Changing a nanobody's interface with endoribonuclease YoeB

The target was endoribonuclease YoeB from Oribacterium sinus: MYELKFTKQASKDYKKALQSNLKDIFEKILDELEQNPYQPPTEKLLGYPIPTFSKRVNIKHRIVYNVDNENNVVKILSMWSHYETI

The starting binder was this nanobody, numbered sequentially rather than by an antibody scheme: QVQLVESGGGLVQAGGSLRLSCAASESTDDIFRIGWFRQAPGPEREFVATIQTLRGRLYYRNSVKGRFTISRDNAKNTVYLQMNNMKPEDTAVYYCAAEVIDEDGDPLYYKYWGQGTQVTVSS

Predicted structure:
């Protein structure tokens, strides 16, 4: 089981998510990340110094995170329209 | 800058209960977690319990799980540790500690500490 840590930006994003009609979807994905951050679907993002991934919430929002397996920590970097879609 | 002030320590008989309080000097959304550590006579300060502020996740040392309960009152900027069914091995100085979020989310492991409150459990 992984501990979730949130950057300052991700904490602000999470508060927005809680005030939206998407809060249940965000909470479900965050719970999934605590269990297994590698569970598909997830997209590995290139160009980061440590393994960094994206999980889609809907057509607009993604949760961007990296994984520290040595400490069983998932660091949430953003989750509210801060990630450009390909 | 966060200042932490513990209260509620004292003497209690084995099987008894105490409630510790940790008041933060001001509200901050930058606190990642607040928790309790303790130090008995011996080499190391040990983790007791913590609450993550954002999602309310609770974590306990195994030896206190089911006996201790951590909780938070956001309106008062206060974290509580309810200690039930206390044992002589719970005797220690209890410290409140807070870990803050930096700009990059790197851990600043428990940057702020209180001065401690003595808890003594007599048999």
């Amino acid at each position: 089981m992984y501990e979730l840590k949130f950057t300052k930006q991700a904490s602000k994003d999470y508060k927005k998510a809680l005030q939206s009609n998407l809060k249940d979807i965000f909470e479900k994905i965050l719970d999934e990340l605590e269990q297994n951050p590698y569970q598909p679907p997830t997209e590995k993002l290139l160009g980061y110094p440590i393994p960094t991934f994206s999980k889609r919430v809907n057509i607009k929002h993604r949760i961007v995170y990296n994984v520290d397996n040595e400490n069983n920590v998932v660091k949430i970097l953003s989750m509210w329209s801060h990630y450009e879609t390909i | 800058q966060v200042q932490l002030v513990e209260s509620g320590g004292g003497l209690v008989q084995a099987g008894g209960s105490l409630r510790l309080s940790c008041a933060a000097s001001e509200s901050t959304d930058d606190i990642f977690r607040i928790g309790w550590f303790r130090q008995a006579p011996g080499p190391e300060r040990e983790f007791v319990a913590t609450i993550q502020t954002l999602r309310g996740r609770l974590y306990y040392r195994n030896s206190v799980k089911g006996r201790f309960t951590i909780s938070r009152d956001n309106a008062k900027n206060t974290v509580y540790l309810q200690m039930n069914n206390m044992k002589p091995e719970d005797t220690a100085v209890y410290y409140c500690a807070a870990e803050v979020i930096d700009e990059d989310g790197d851990p600043l492991y428990y940057k702020y500490w209180g001065q401690g409150t003595q808890v003594t459990v007599s048999s």

All structures and binding effects described here were computed, not measured.

The first variant changed the binder from R to W at position 55 and from D to Y at position 104, which left it a weaker predicted binder. In the starting design, R55 of CDR2 lay against the target's L4, F6, Y14 and L30 and formed salt bridges with E27, D31 and E34, while D104 of CDR3 made a backbone hydrogen bond to target K75. The variant could not be placed reliably. Losing the charge beside an acidic patch was a plausible cause, although the changes were not separated. The starting design remained the template, the best design so far and the base for the next variant.

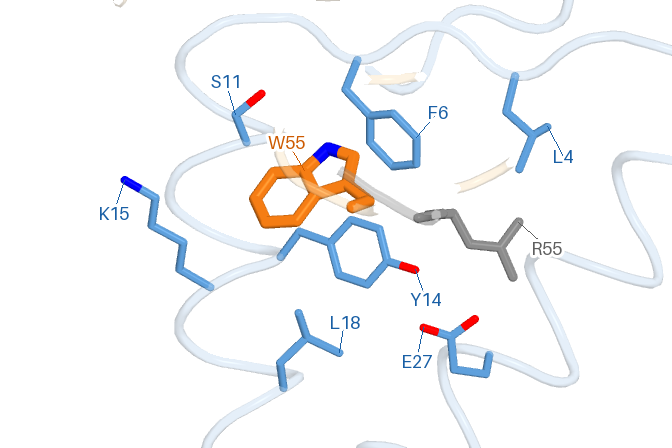
R to W at position 55 near target F6, Y14 and E27, with the old side chain gray, the new one orange and target residues blue. In every panel, a dashed line is a polar contact in that particular model; only those that persist from model to model count as bonds in the text.

The mutant with L to I at position 54 was expected to bind less avidly than the template. Binder L54 had rested on the target's F6, S11 and Y14. Isoleucine is the same size but branches nearer the backbone. With no dependable model of the new complex, the contacts could not explain the loss.

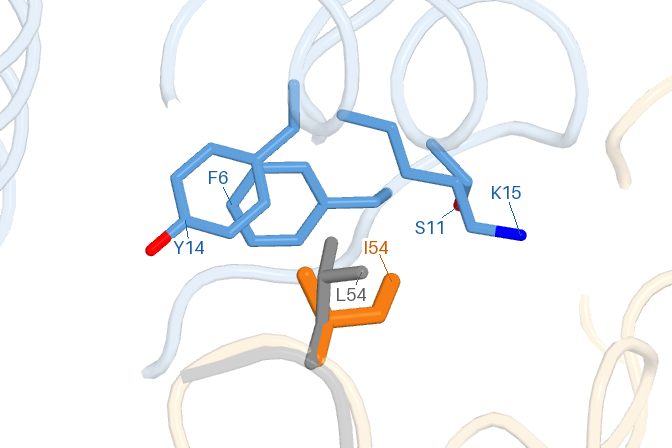
L to I at position 54, beside target F6, S11 and Y14.

The next variant combined D to L at position 29, F to E at position 32, R to H at position 55 and Y to F at position 109. The predicted effect was unfavorable. In the template's CDR1, D29 had paired with target K15 and F32 had leaned on target E3 and K5, whereas Y109 in CDR3 had no lasting contact. No clear binding arrangement emerged. Histidine is shorter than arginine and mostly uncharged, so it probably served the acidic patch poorly, but the other changes may have shared the blame.

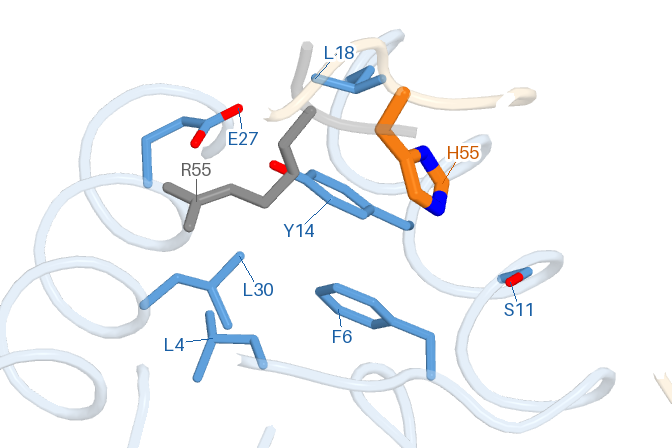
R to H at position 55, among target F6, Y14, E27 and L30.

With L to I at position 54, E to S at position 99, D to P at position 104 and G to Y at position 105, predicted binding improved greatly. The nanobody shifted on the target. Its I54 touched target F6, S11 and Y14 as leucine had. Binder S99 gave up a salt bridge to target K5, and P104 settled against that lysine in place of the old bond to K75. Where glycine had only grazed target T7 and K75, Y105 lay against target E3 and hydrogen-bonded to it.

Elsewhere, binder F32 left target K5 and gained F6, T7 and K8, and binder Q52 lost its hydrogen bond to target E3. Since isoleucine alone had hurt, the gain presumably depended on the CDR3 changes, by themselves or together with I54. This variant became the template.

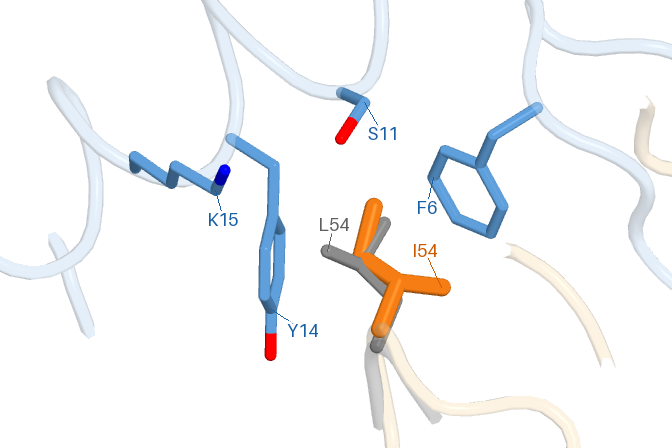
L to I at position 54, with target F6, S11, Y14 and K15.

Changing I to L at position 54, S to E at position 99, I to L at position 101 and Y to G at position 105 left a weaker predicted binder. Binder L54 kept the same partners, E99 regained target K5, L101 reached target F6, and G105 lost hold of target E3. The nanobody shifted again: its F32 returned from target F6, T7 and K8 to K5, its Q52 bonded to E3 once more, and its R33 came near the like-charged K5. Because P104 was still present, proline seemed insufficient to hold the newer arrangement in this setting.

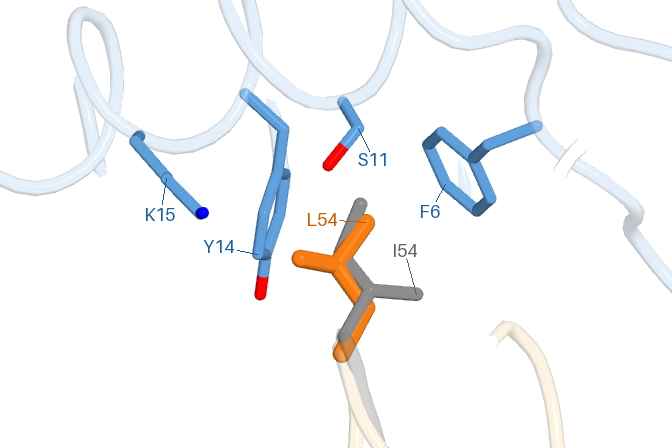
I to L at position 54, beside target F6, S11 and Y14.

The mutant with R to H at position 33 and L to V at position 108 was predicted to bind more avidly than the template. Binder H33 gave up arginine's salt bridge to target E3, and position 108 had no steady contact before or after. Target E3 instead met binder R57 and a hydrogen bond from binder Y59. R57 left its salt bridges with target D31 and E34, and binder Q52 came off target F6. The new arrangement around E3 may have outweighed these losses, though neither change could be credited alone. Both were carried into the new template.

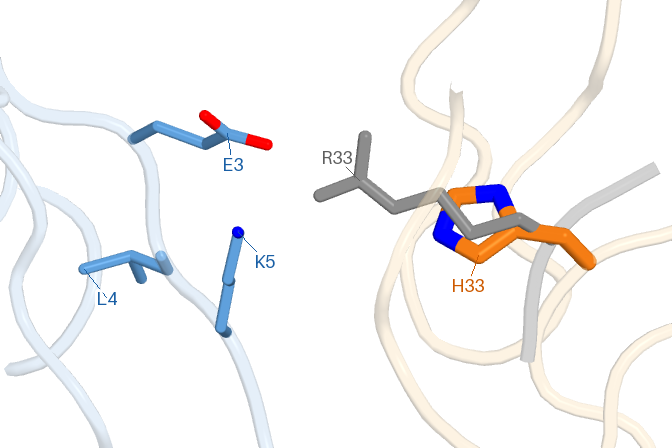
R to H at position 33, near target E3, L4 and K5.

D to T at position 29 together with Y to T at position 59 was computed to be unfavorable. Binder T29 kept the backbone hydrogen bond to target K15, but T59 lost both the hydrogen bond and the close contact that tyrosine had made with target E3. Threonine carries a hydroxyl too, on a much shorter side chain, so lost reach at position 59 was the likelier cause.

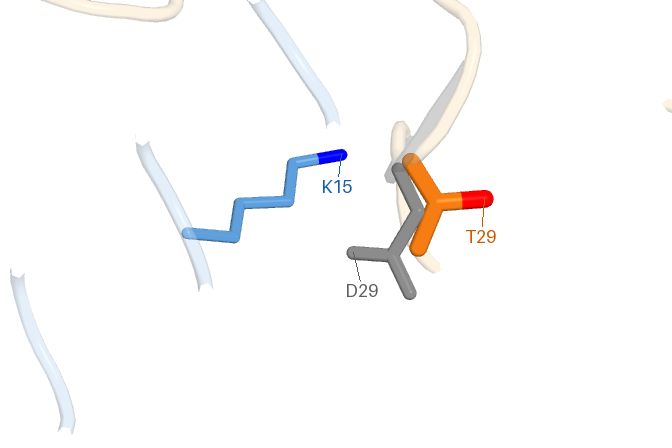
D to T at position 29, next to target K15.

With E to K at position 103, modelled binding weakened. Binder E103 had formed a salt bridge with target K5, whereas K103 hardly met it. New contacts from binder I54 to target Y14 and from binder R55 to target L4 did not compensate. Reversing the charge probably replaced an attraction with a repulsion.

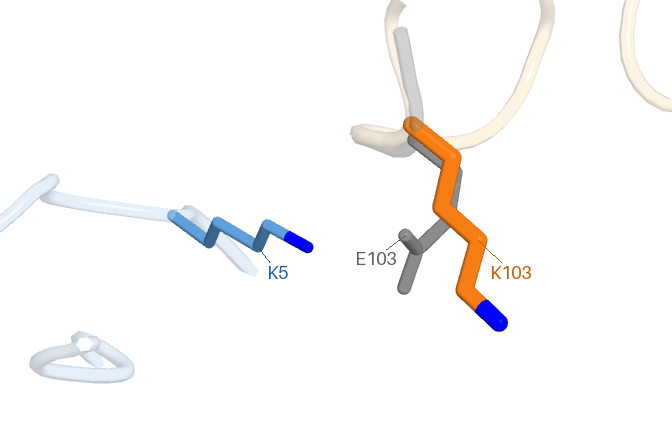
E to K at position 103, next to target K5.

R to L at position 55 left the nanobody a far weaker predicted binder. Leucine still made hydrophobic contact, with target L4, F6 and Y14, but it no longer reached L30, and the salt bridges to E27, D31 and E34 were gone. This single change suggested why arginine suited the site: its long stem could lie along nonpolar residues while its charged tip met the acidic face of a target helix.

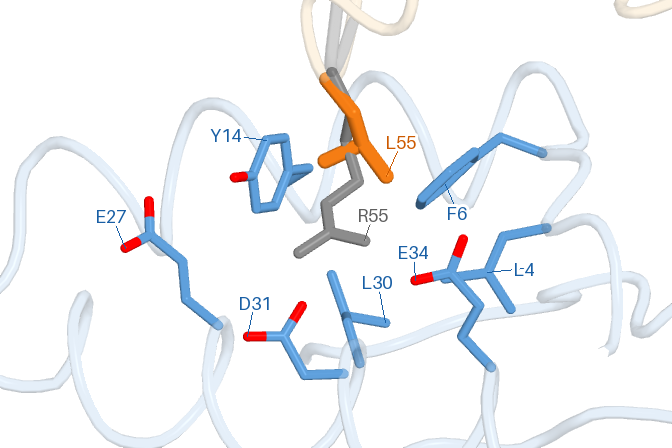
R to L at position 55, with target F6, Y14, E27, D31 and E34.

The mutant with D to N at position 29, R to K at position 57, V to W at position 100 and D to R at position 102 was expected to bind far less avidly than the template. Binder D29 had bonded to target K15, R57 had rested on E3, and V100 had brushed K8. Binder D102 had lain against target K5 and hydrogen-bonded to the backbone of F6. The new complex was too uncertain to interpret, but an arginine beside target K5 and a bulky tryptophan near K8 were both plausible liabilities.

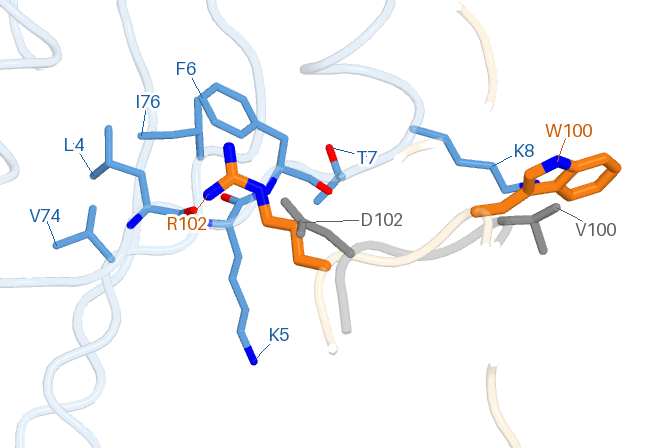
D to R at position 102 and V to W at position 100, laid onto the template's pose near target K5, F6, T7 and K8.

Another variant joined D to S at position 29, F to Y at position 32, Q to K at position 52 and L to P at position 58. The prediction was unfavorable. Binder S29 kept only faint contact with target K15. Binder Y32 stayed on target F6 and S11, but hydrogen-bonded to the backbone of T7 and K8 where phenylalanine had nestled against them. Binder K52 kept glutamine's bond to the backbone of target L4, and position 58 made no steady contact. Binder R57 gained a salt bridge to target E3, while R55 came off F6. Such mixed exchanges did not single out a cause.

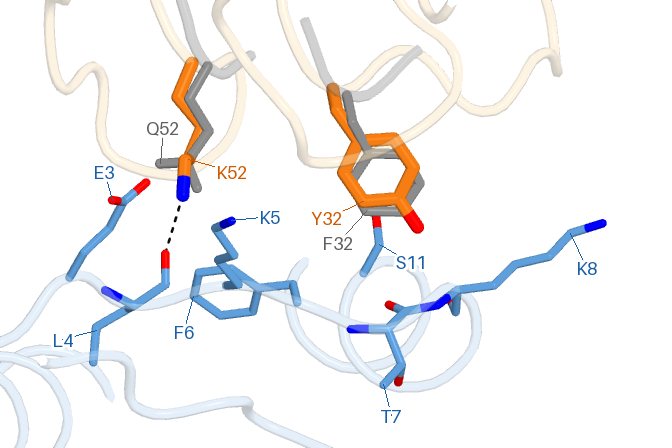
F to Y at position 32 and Q to K at position 52, along target E3 to K8 and S11.

With F to S at position 32 and R to H at position 57, predicted binding weakened sharply. Binder F32 had covered target F6, T7, K8 and S11, and R57 had lain against target E3. Neither replacement held a contact, and binder R55 reaching target L4 did not make up for it. Serine offers very little surface to bury, so losing the ring was probably costly, although position 57 may have contributed.

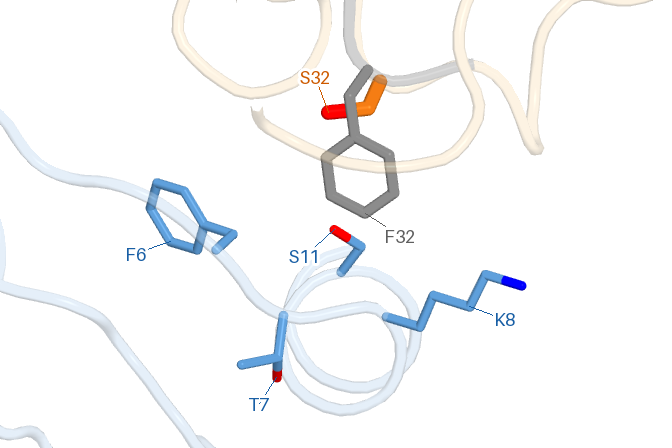
F to S at position 32, facing target F6, T7, K8 and S11.

Q to K at position 52, made alone, left the nanobody a stronger predicted binder. Lysine hydrogen-bonded to the backbone of target L4 just as glutamine had, so the contacts did not explain the gain. A charged donor may have made that bond more favorable, or benefited from the nearby target E3. The variant became the template, and it showed that a useful change had earlier been masked by its companions.

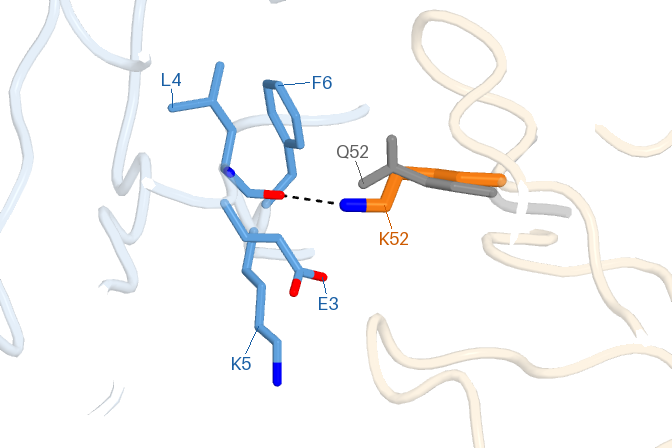
Q to K at position 52, beside target E3, L4, K5 and F6.

The mutant with F to Y at position 32 and L to P at position 58 was predicted to bind far less avidly than this template. Binder Y32 again traded close contact with target T7 and K8 for hydrogen bonds to their backbone, and this time it kept F6 but lost S11. Binder P58 had no steady contact, though proline can distort the backbone that supports neighbors such as R57 and Y59. These changes appeared only together, so either could have been responsible.

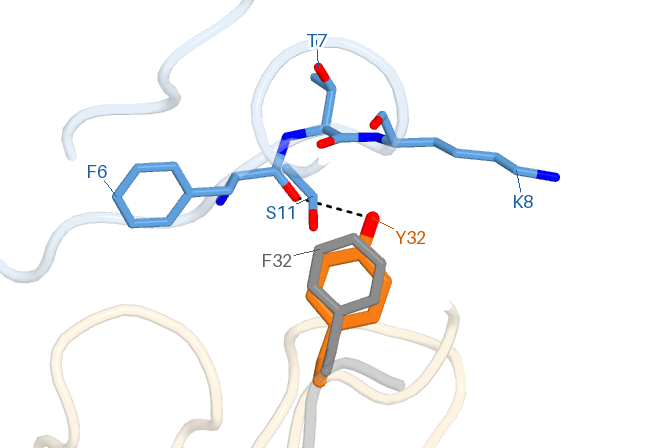
F to Y at position 32, facing target F6, T7, K8 and S11.

F to L at position 32, K to Y at position 52, R to L at position 57 and V to A at position 100 were together computed to be strongly unfavorable. They altered the binder side chains that had covered target F6, T7, K8 and S11, bonded to L4, met E3 and skimmed K8, respectively. No trustworthy placement was found. Losing the ring at position 32 along with positive charge near target E3 was a reasonable but unconfirmed explanation.

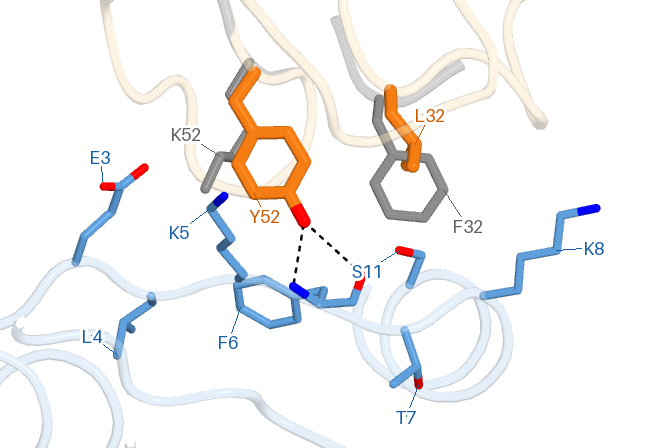
K to Y at position 52 and F to L at position 32, along target E3 to K8 and S11.

With K to G at position 52, computed binding weakened. Glycine has no side chain to reach the backbone of target L4, and that hydrogen bond disappeared. A new salt bridge from binder D29 to target K15 did not offset it. The position thus appeared to benefit from a long hydrogen-bond donor, with lysine preferred over glutamine.

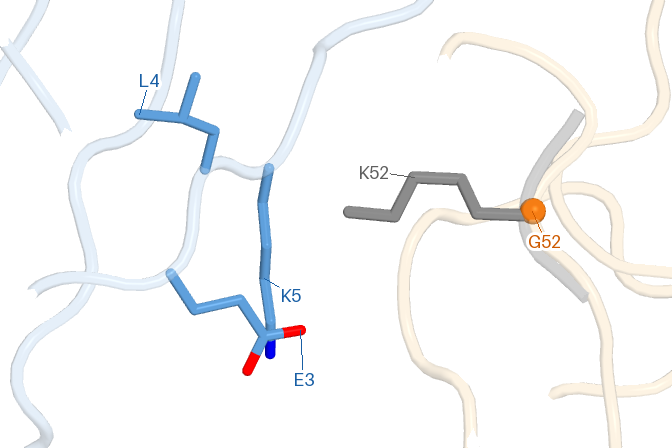
K to G at position 52, beside target E3, L4 and K5.

Changing D to S at position 29, F to M at position 32, R to K at position 55 and Y to G at position 59 left a much weaker predicted binder, with no convincing model of the complex. The old residues had engaged target K15, the surface around F6, the acidic helix and E3, respectively. Lysine preserved the charge at position 55 but lacks arginine's broad, forked tip. Because the rings at positions 32 and 59 went too, the variant could not show whether lysine alone would serve.

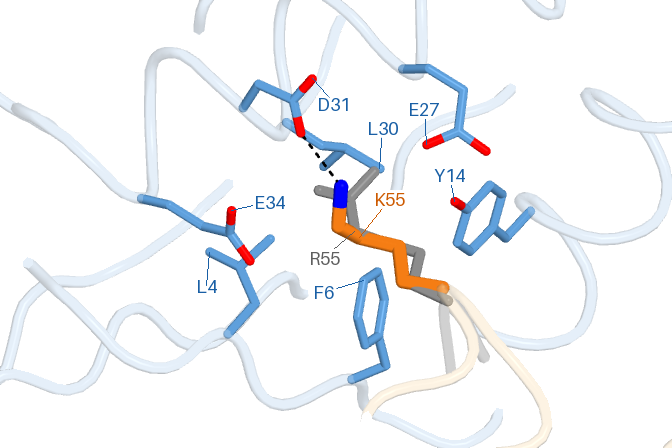
R to K at position 55, with target Y14, E27, L30, D31 and E34.

The mutant with I to W at position 54 and E to V at position 103 was expected to bind far less avidly than the template. Binder I54 had fitted against target F6, S11 and Y14, whereas W54 lay on L4, Y14 and L30 and hydrogen-bonded to Y14. Binder V103 lost the salt bridge to target K5. The nanobody shifted, its F32 leaving target T7 and K8 for Y14 and its D29 releasing K15, while its D30 met K15 and its R57 paired with E3. The large ring may have displaced the binder, adding to the cost of the lost charge pair.

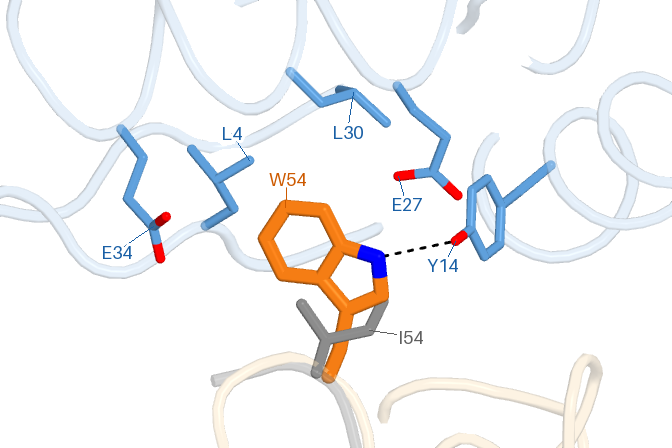
I to W at position 54, with the old binder laid onto the new pose near target L4, Y14 and L30.

A further variant combined F to S at position 32, R to A at position 57, V to A at position 100 and D to S at position 102. The predicted effect was strongly unfavorable. Every change shortened a binder side chain, affecting F32 over the target surface around F6, R57 at E3, V100 near K8, and D102 at K5 and the F6 backbone. The variant had no well-defined position on the target, probably because too much contact surface was removed at once.

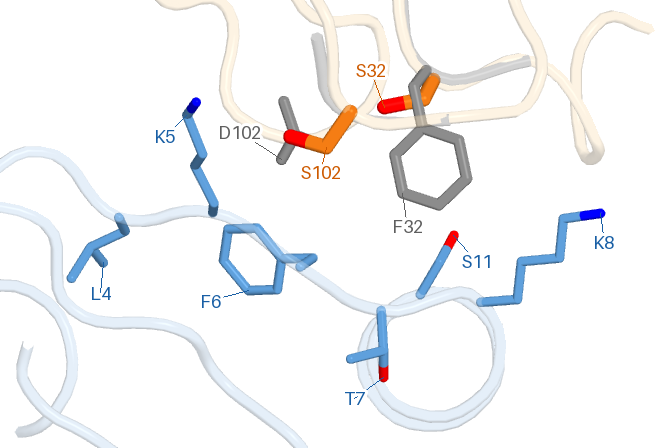
D to S at position 102 and F to S at position 32, laid onto the template's pose near target K5, F6, T7, K8 and S11.

The best design overall was the template produced by the single change of Q to K at position 52: QVQLVESGGGLVQAGGSLRLSCAASESTDDIFHIGWFRQAPGPEREFVATIKTIRGRLYYRNSVKGRFTISRDNAKNTVYLQMNNMKPEDTAVYYCAASVIDEPYDPVYYKYWGQGTQVTVSS

It differed from the start by H33, K52, I54, S99, P104, Y105 and V108. It was predicted to bind far better than the starting nanobody, and its interface was modelled with confidence.

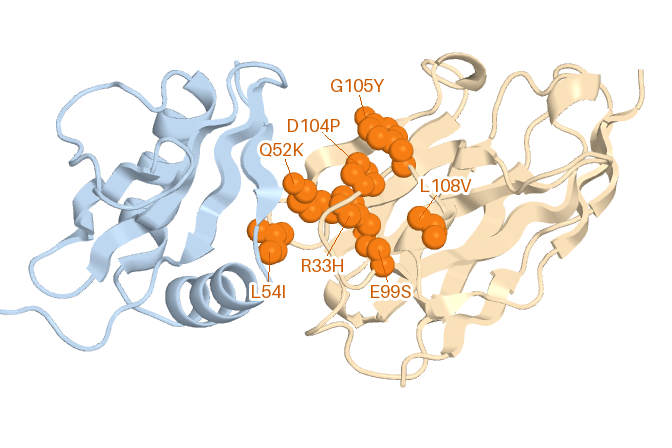
The whole final complex, with the target pale blue, the binder pale orange and side chains that differ from the start as orange spheres.

Taken together, the predictions favored a binder that engaged both the target's strand from E3 to F6 and the neighboring helices. The clearest preference was for arginine at binder position 55, lying on target Y14 and L30 and pairing with E27, D31 and E34. Single changes also supported lysine at position 52, bonded to the backbone of target L4, and glutamate at position 103, paired with target K5. Combined changes pointed less directly to phenylalanine at position 32 over target F6, T7, K8 and S11, and to a medium-sized aliphatic residue at position 54, where isoleucine succeeded only alongside the altered CDR3. Binder R57 and Y59 at target E3, D102 at K5 and F6, and D29 at K15 completed the interface.

The predictions disfavored removing the charge at position 55, placing positive charge opposite target K5, and trimming the side chains that reached the strand. Variants with tryptophan at position 54, or with tyrosine at position 32 plus proline at position 58, also fared poorly despite their new hydrogen bonds.